The target is a bacterial nucleotidyl transferase of the AbiEii/AbiGii toxin family. Its site combines a surface of strands and loops, met by the helices of an 83-residue minibinder, with a partly charged pocket that receives the binder's acidic tail.

Target sequence: MTNILRNNLFPKEIHTLLRTLSNVGFFDRSTLIGSWVMPIFQEIYHATYVLKTLDVDFAVHVAHSNSCLRADLEQIITSLGFVDYVSAGGVQKFSSGGYEVEFIAHRKGSRNDDAMQVREWNIVAQPLPLISLLLDFSEEALLDDFIIRYPVPEAFFIHKLIVAQKRRSPAKQSKDLEQCAVLMNILRDDPLLHIMESVRLGRGTKGHLRTSCTALNFPLHRLGL

Starting binder sequence: NEFAEQAEEVRQLLLAGADPEEALRMLEEIQLAARAYAREHGYTDEAHEAKLAIIHAQYTATRLLIIRNGGSSGDDSDDDSDY

The two are predicted to dock like this:
Amino acid sequence: MTNILRNNLFPKEIHTLLRTLSNVGFFDRSTLIGSWVMPIFQEIYHATYVLKTLDVDFAVHVAHSNSCLRADLEQIITSLGFVDYVSAGGVQKFSSGGYEVEFIAHRKGSRNDDAMQVREWNIVAQPLPLISLLLDFSEEALLDDFIIRYPVPEAFFIHKLIVAQKRRSPAKQSKDLEQCAVLMNILRDDPLLHIMESVRLGRGTKGHLRTSCTALNFPLHRLGL
Amino acid sequence: NEFAEQAEEVRQLLLAGADPEEALRMLEEIQLAARAYAREHGYTDEAHEAKLAIIHAQYTATRLLIIRNGGSSGDDSDDDSDY
């Protein structure tokens, strides 16, 4: 069963961006991530959240081997009126009307903070840990006449529990934990345990989970910890 | 790779004290030329290498501009995306 979203779920600029990405096949293997997934969870799972950001983030799937260009997203996104630039952190971003768009890829290994060239889409993504979690445990919804992909609530929740403890900004940590708190009432135990068994997290990462769960008063046994 | 070499040269000038605003202007011209070349001749390995070299130099210039303008020299946490 494909989930169906109301047509006006997103502002016009975001809707157009999502349609454009969907039309070139971006959501075949890649996902919308971050705070803009919360409206989808509200629509499908009734997890009420007040969106507080203009940052729009995507997790991009990167094939194991070098890929031929499938679509020039850099050119396509800028043709929509976005201006691309390099942030203070060395990340390619696209800016329009206050919105900031960024692409994030799963970091292979622990030592590489260099920007990741994604040849399939002609973009440069920020490599971050545990992005494969959001790619591997995702689902689709129909928005208007096109498909978008986003992480299941349980994957989103687990990822945010970990990321919250890695934030330098207390405000961003609080936002991450607020999103987790909103999702606590709709999480399903079987998907939670399945994801935790599948990703085989290390001791330090499990420590982050324990810290966040303590802050939220979320029972560790639901994560198999 | 001519574009990658041009970008790296600008990055080296930045490290030697060149004006970051002028460097960004030079990198913009290099970037436009590299993009035009890739669209005409294809997105080869050289085109991808040029793109990364240009981004690396732009990052260097942006960091130096922030430091010169009194930004936090030890604070680069503003990179956290809302993911």

All structures and outcomes here are computed predictions, untested by experiment. Each variant is built on and compared with the reference, the best design so far, which is replaced only when a variant ranks better.

The first variant combines Y59R and T62F in binder helix 3, where Tyr59 rests on target Ala88, Gly89 and Gly90, and Thr62 grazes target Val86 to Ala88. The pair underperforms the start in silico. No reliable pose emerges; the loop may be crowded, but neither substitution can be singled out.

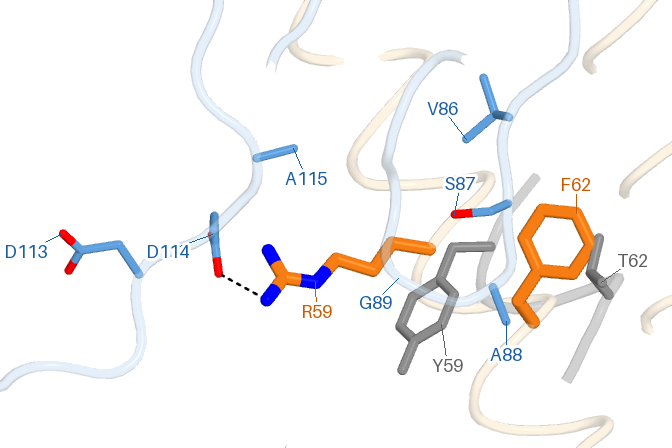
Y59R and T62F beside target Val86 to Gly89 and Asp114, with old side chains gray, new ones orange and target residues blue. Each close-up shows one of several predicted models, with close polar atoms joined by dashes; the text follows the consensus of the predictions, so the two can differ.

Y59K alone replaces the same tyrosine lying against target Ala88 to Gly90. It ranks better and becomes the reference. Lysine keeps the loop contacts and forms a salt bridge with target Asp114, while binder Thr62 and Arg63 settle against the loop. Both the charge and the closer fit may contribute.

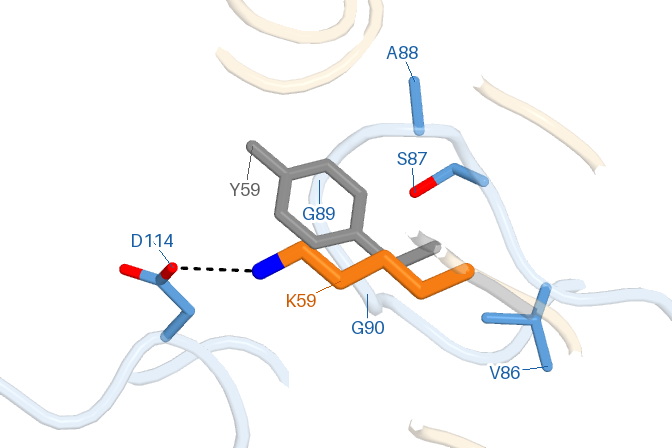
Y59K with target Ala88, Gly89, Gly90 and Asp114.

I55R changes a helix 3 isoleucine that contacts target Val86 and Val124. The variant ranks far worse. It cannot be placed with confidence, plausibly because a long, charged side chain suits the two nonpolar valines poorly.

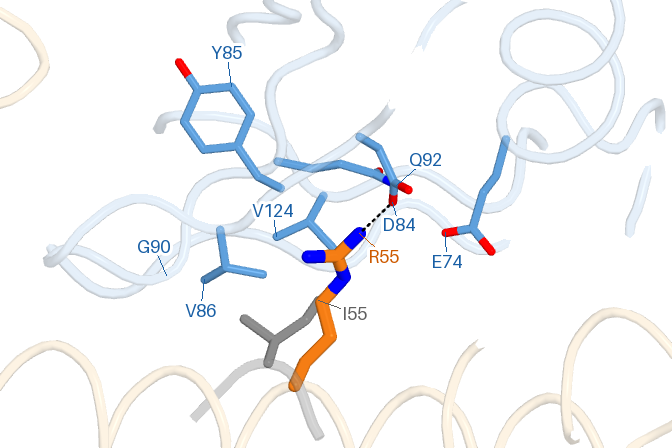
I55R with target Val86, Gln92 and Val124.

Binder Thr62, which now hydrogen-bonds to the backbone of target Val86 and touches Ser87 and Ala88, is changed by T62H. This underperforms in silico. Histidine keeps the hydrogen bond but loses Ser87, and binder Arg63 leaves Ala88, suggesting that the compact threonine fits this stretch more snugly.

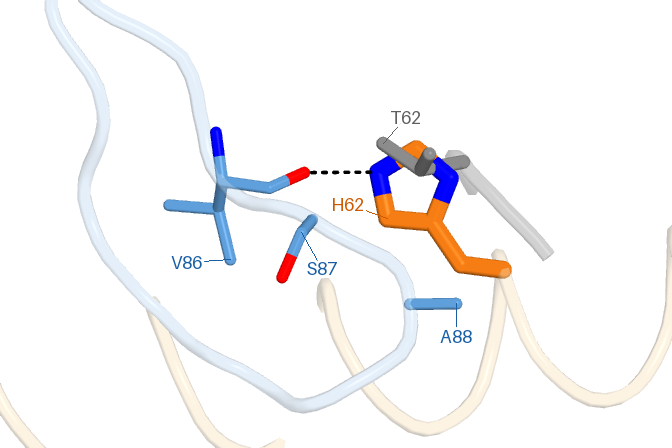
T62H with target Val86, Ser87 and Ala88.

Y83N alters the binder's terminal residue, which contacts target Asp57, Ile104, Leu128, His159 and Val163 and bonds through its backbone to Asp57 and Lys160. The ranking is essentially unchanged. Asparagine retains only Ile104, His159 and the Asp57 bond, but new hydrogen bonds from binder Asp82 may compensate.

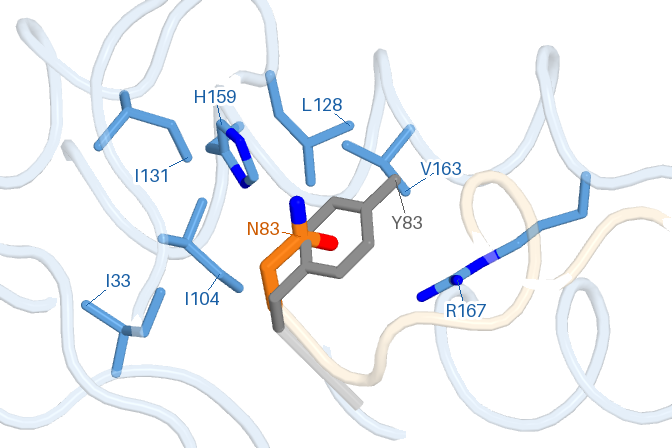
Y83N with target Ile104, Leu128, His159 and Val163.

Y43H and D79S are made together. In a binder loop, Tyr43 touches target Leu69, Asp72 and Asn122; in helix 4, Asp79 lies near target Glu102. The variant outperforms the reference in silico, and both substitutions are carried forward. His43 keeps Leu69 and a hydrogen bond to Asp72, Ser79 skims target Arg167 and Lys172, and binder Ser81 gains a bond to target Asp57. Relief of repulsion from Glu102 is a plausible cause, though the two effects are not separated.

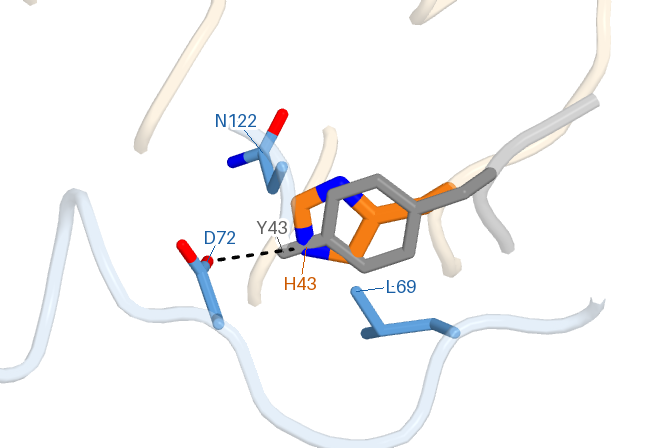
Y43H with target Leu69, Asp72 and Asn122.

K59N shortens and neutralizes the binder lysine, which in this reference touches target Gly89 and Gly90. The result ranks far worse and has no dependable pose. Lysine's reach or charge may matter, although its salt bridge to target Asp114 is already absent from the reference.

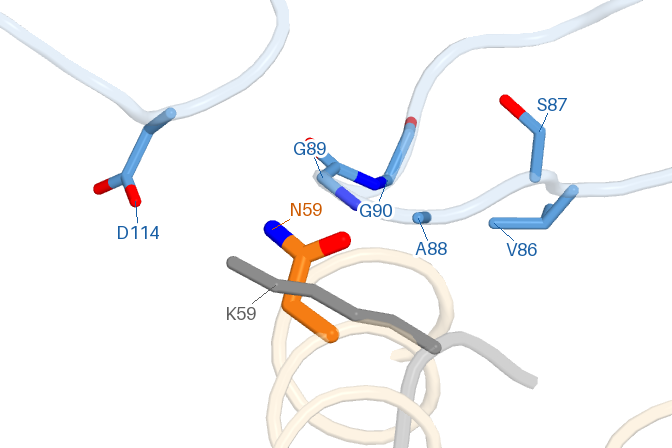
K59N with target Gly89, Gly90 and Asp114.

H48W enlarges a helix 3 histidine that lies against target Gln117 and Arg119. It outperforms the reference in silico by a wide margin and is retained. Tryptophan keeps both partners, hydrogen-bonds to Gln117 and reaches target Asn122, while binder Lys51 and Ile55 gain contact with target Gln92. The broader ring probably covers this surface more fully and helps seat the helix.

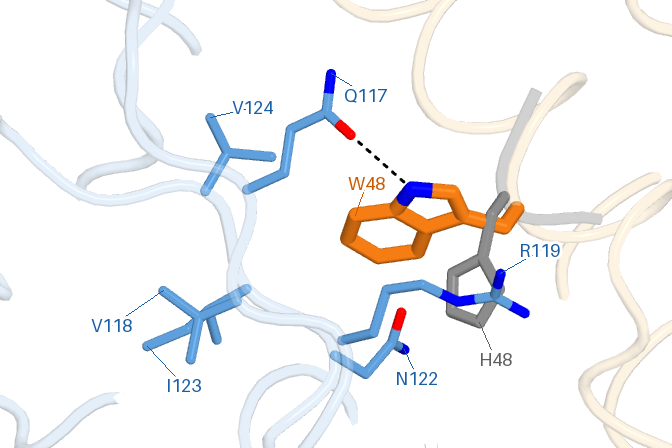
H48W with target Gln117, Arg119 and Asn122.

I55R is applied to this new reference, where the isoleucine contacts target Val86, Gly90, Gln92 and Val124. Again it ranks far worse. Arginine forms a salt bridge with target Asp114 and bonds to the target backbone, but binder Lys51 loses target Gln92 and Asn122. The added polar contacts apparently cannot replace a compact hydrophobic fit.

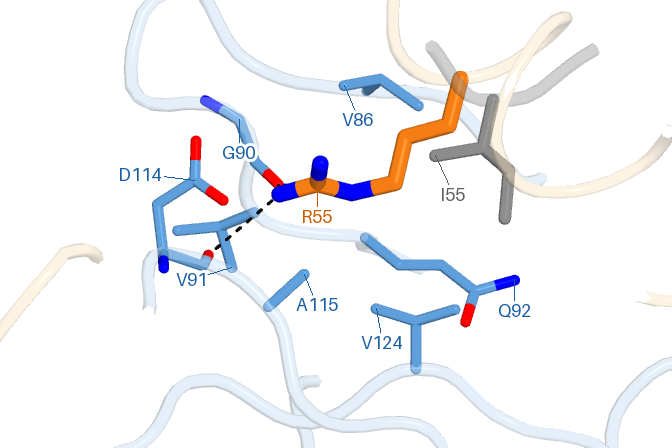
I55R with target Val86, Gly90, Asp114 and Val124.

In helix 2, Q31H replaces a glutamine that only brushes target Asp84. The variant ranks worse. Histidine makes marginal contact with target Glu74 and Asp84, which explains little; the cost may be indirect, since binder Lys51 and Ile55 both lose target Gln92.

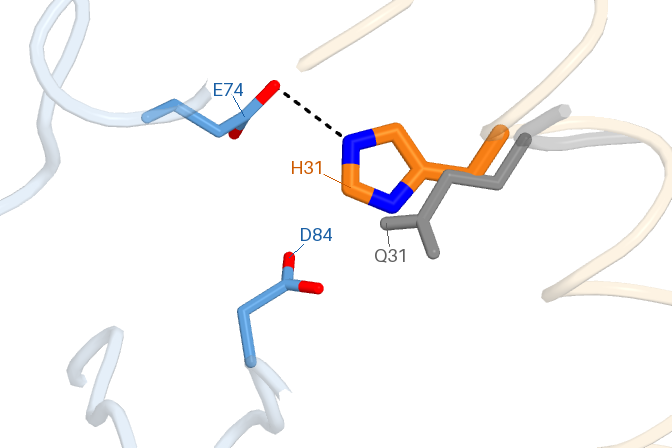
Q31H with target Glu74 and Asp84.

S81E adds a charge at a tail serine whose backbone bonds to target Arg167. It ranks about level with the reference. The backbone bond persists, and a new salt bridge to target Lys93 is perhaps offset by repulsion from target Asp55 and Glu102.

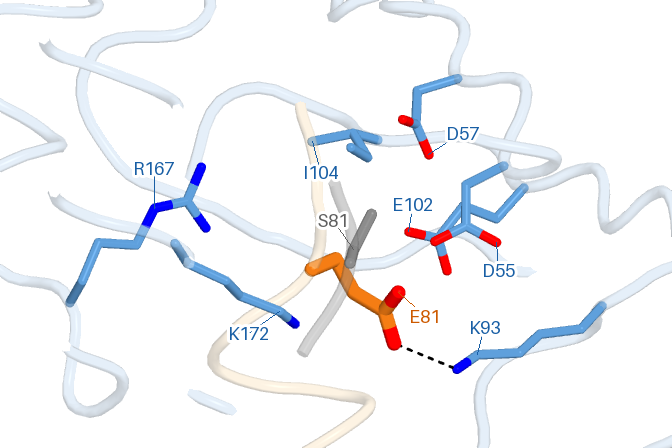
S81E with target Asp55, Lys93, Glu102 and Arg167.

R63K exchanges a helix 3 arginine that touches target Ala88 and bonds to its backbone. The ranking hardly moves. Lysine keeps the contact without the hydrogen bond, which suggests that this bond contributes little.

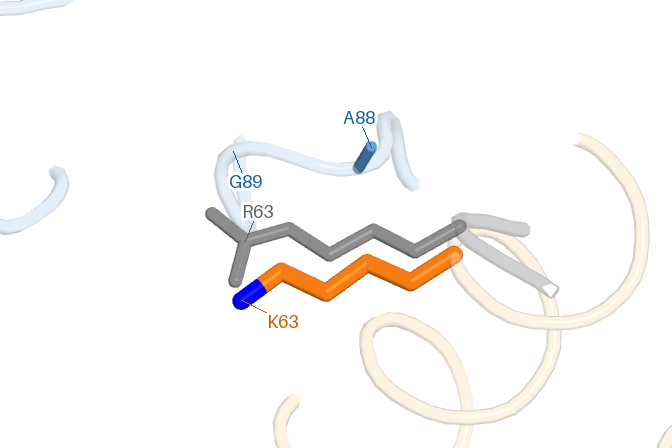
R63K with target Ala88 and Gly89.

W48S puts serine in place of the binder tryptophan lying across target Gln117, Arg119 and Asn122. This underperforms heavily in silico. Serine hydrogen-bonds to Gln117 and Arg119, but the ring's packing is gone and binder Lys51 loses target Gln92 and Asn122. With tryptophan ahead of both histidine and serine, surface coverage seems to count for more here than hydrogen bonding.

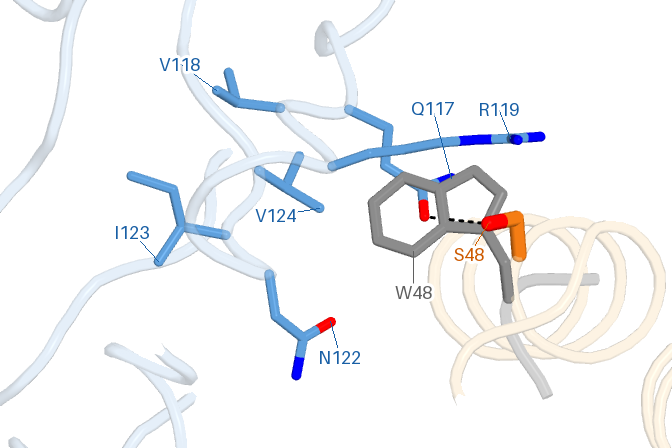
W48S with target Gln117, Arg119 and Asn122.

R35K is paired with D78T. Binder Arg35, in helix 2, forms salt bridges with target Glu74 and Asp84, whereas Asp78, in helix 4, has no consistent partner. The pair ranks worse. Lys35 loses the Glu74 bridge, Thr78 grazes target Gly89, and binder Lys51 loses target Gln92 and Asn122. Arginine's broad guanidinium group may span the two acids better, though D78T could share responsibility.

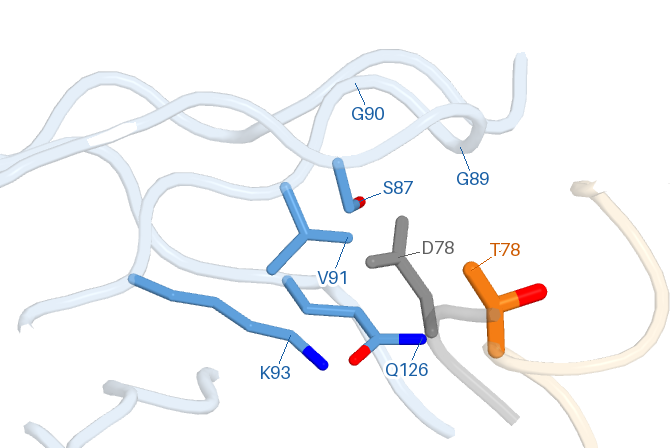
D78T with target Gly89, Gly90 and Lys93.

K59Y restores the starting tyrosine where the binder lysine meets target Gly89 and Gly90. It ranks far worse, and no trustworthy pose is found. This agrees with the earlier comparison and suggests that a flexible, charged chain suits the loop better than a rigid ring, though the contacts do not explain the size of the drop.

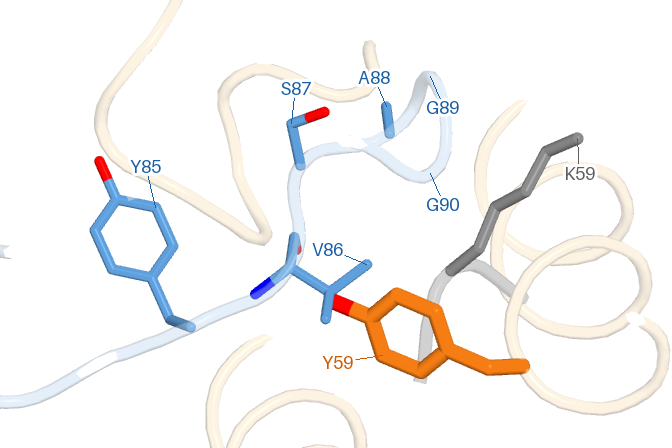
K59Y laid onto the reference pose, with target Ala88, Gly89 and Gly90.

R63F and Y83M together replace the binder arginine on target Ala88 and the tyrosine among target Ile104, Leu128, His159 and Val163. The variant performs comparably in silico. Phe63 scarcely reaches Ala88, while Met83 trades target Asp57 and Val163 for Ile33 and Ile131. Both positions appear tolerant, unless opposing effects cancel.

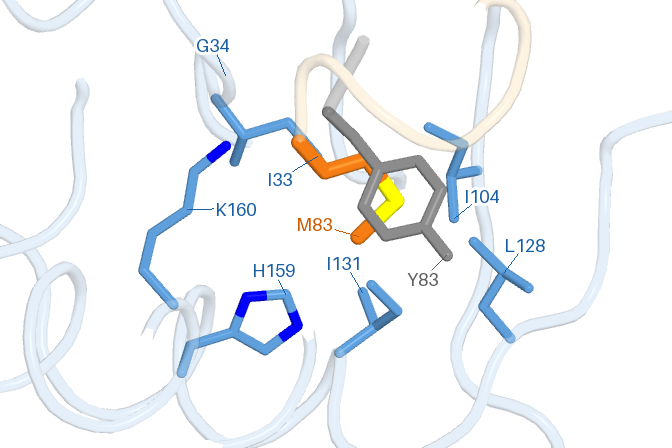
Y83M with target Ile33, Ile104, Leu128, Ile131 and His159.

D76E lengthens a helix 4 aspartate that has no lasting target contact. The rank stays about the same. Glutamate finds no partner either, so keeping the charge presumably leaves the interface undisturbed.

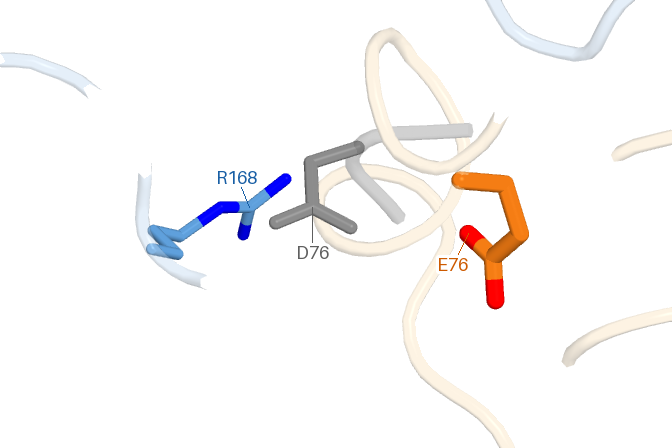
D76E with target Arg168.

H43Y and Y83N change the binder histidine on target Leu69 and Asp72 and the terminal tyrosine in the pocket around target Ile104. The combination ranks far worse. The pose shifts: Tyr43 makes no stable contact, Asn83 touches only target Ile33 and Ile104, and binder Lys51 and Ile55 lose target Gln92. Y83N was neutral alone, which points toward H43Y or the pairing, but that test used an earlier reference.

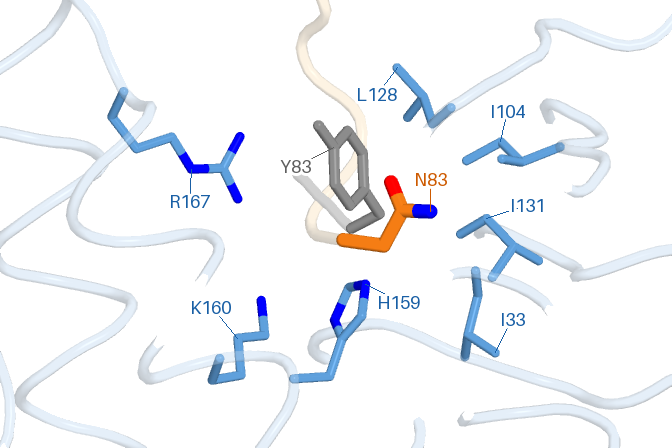
Y83N with target Ile33, Ile104, Leu128 and His159.

The best design overall is the reference established by H48W, carrying Y43H, H48W, Y59K and D79S. It ranks far better than the start, and its interface is predicted with confidence.

Final binder sequence: NEFAEQAEEVRQLLLAGADPEEALRMLEEIQLAARAYAREHGHTDEAWEAKLAIIHAQKTATRLLIIRNGGSSGDDSDSDSDY

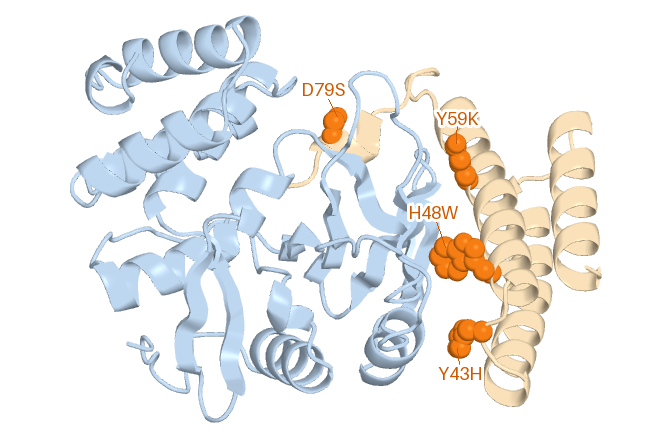
The final complex, with the target pale blue, the binder pale orange and side chains that differ from the start as orange spheres.

The predictions favor an interface carried by binder helix 3. They call for a large aromatic residue at position 48 against target Gln117, Arg119 and Asn122, a compact hydrophobic one at 55 against target Val86 and Val124, and lysine at 59 with a small threonine at 62 along the target's Ser87 to Gly90 stretch. Binder Lys51 is never substituted, but its links to target Gln92 and Asn122 disappear in several lower-ranked variants and seem worth preserving. On the weaker evidence of paired substitutions, the predictions also favor arginine at 35 between target Glu74 and Asp84, histidine at 43 beside target Asp72, and an uncharged residue at 79.

Binder positions 63, 76, 81 and 83 accept some change, with no predicted gain. The changes to avoid are a small side chain at 48, arginine at 55, asparagine or tyrosine at 59, a ring at 62, histidine at 31, and tyrosine at 43 combined with asparagine at 83. At positions 48 and 55, extra hydrogen bonds or salt bridges do not appear to make up for a poorer modelled fit.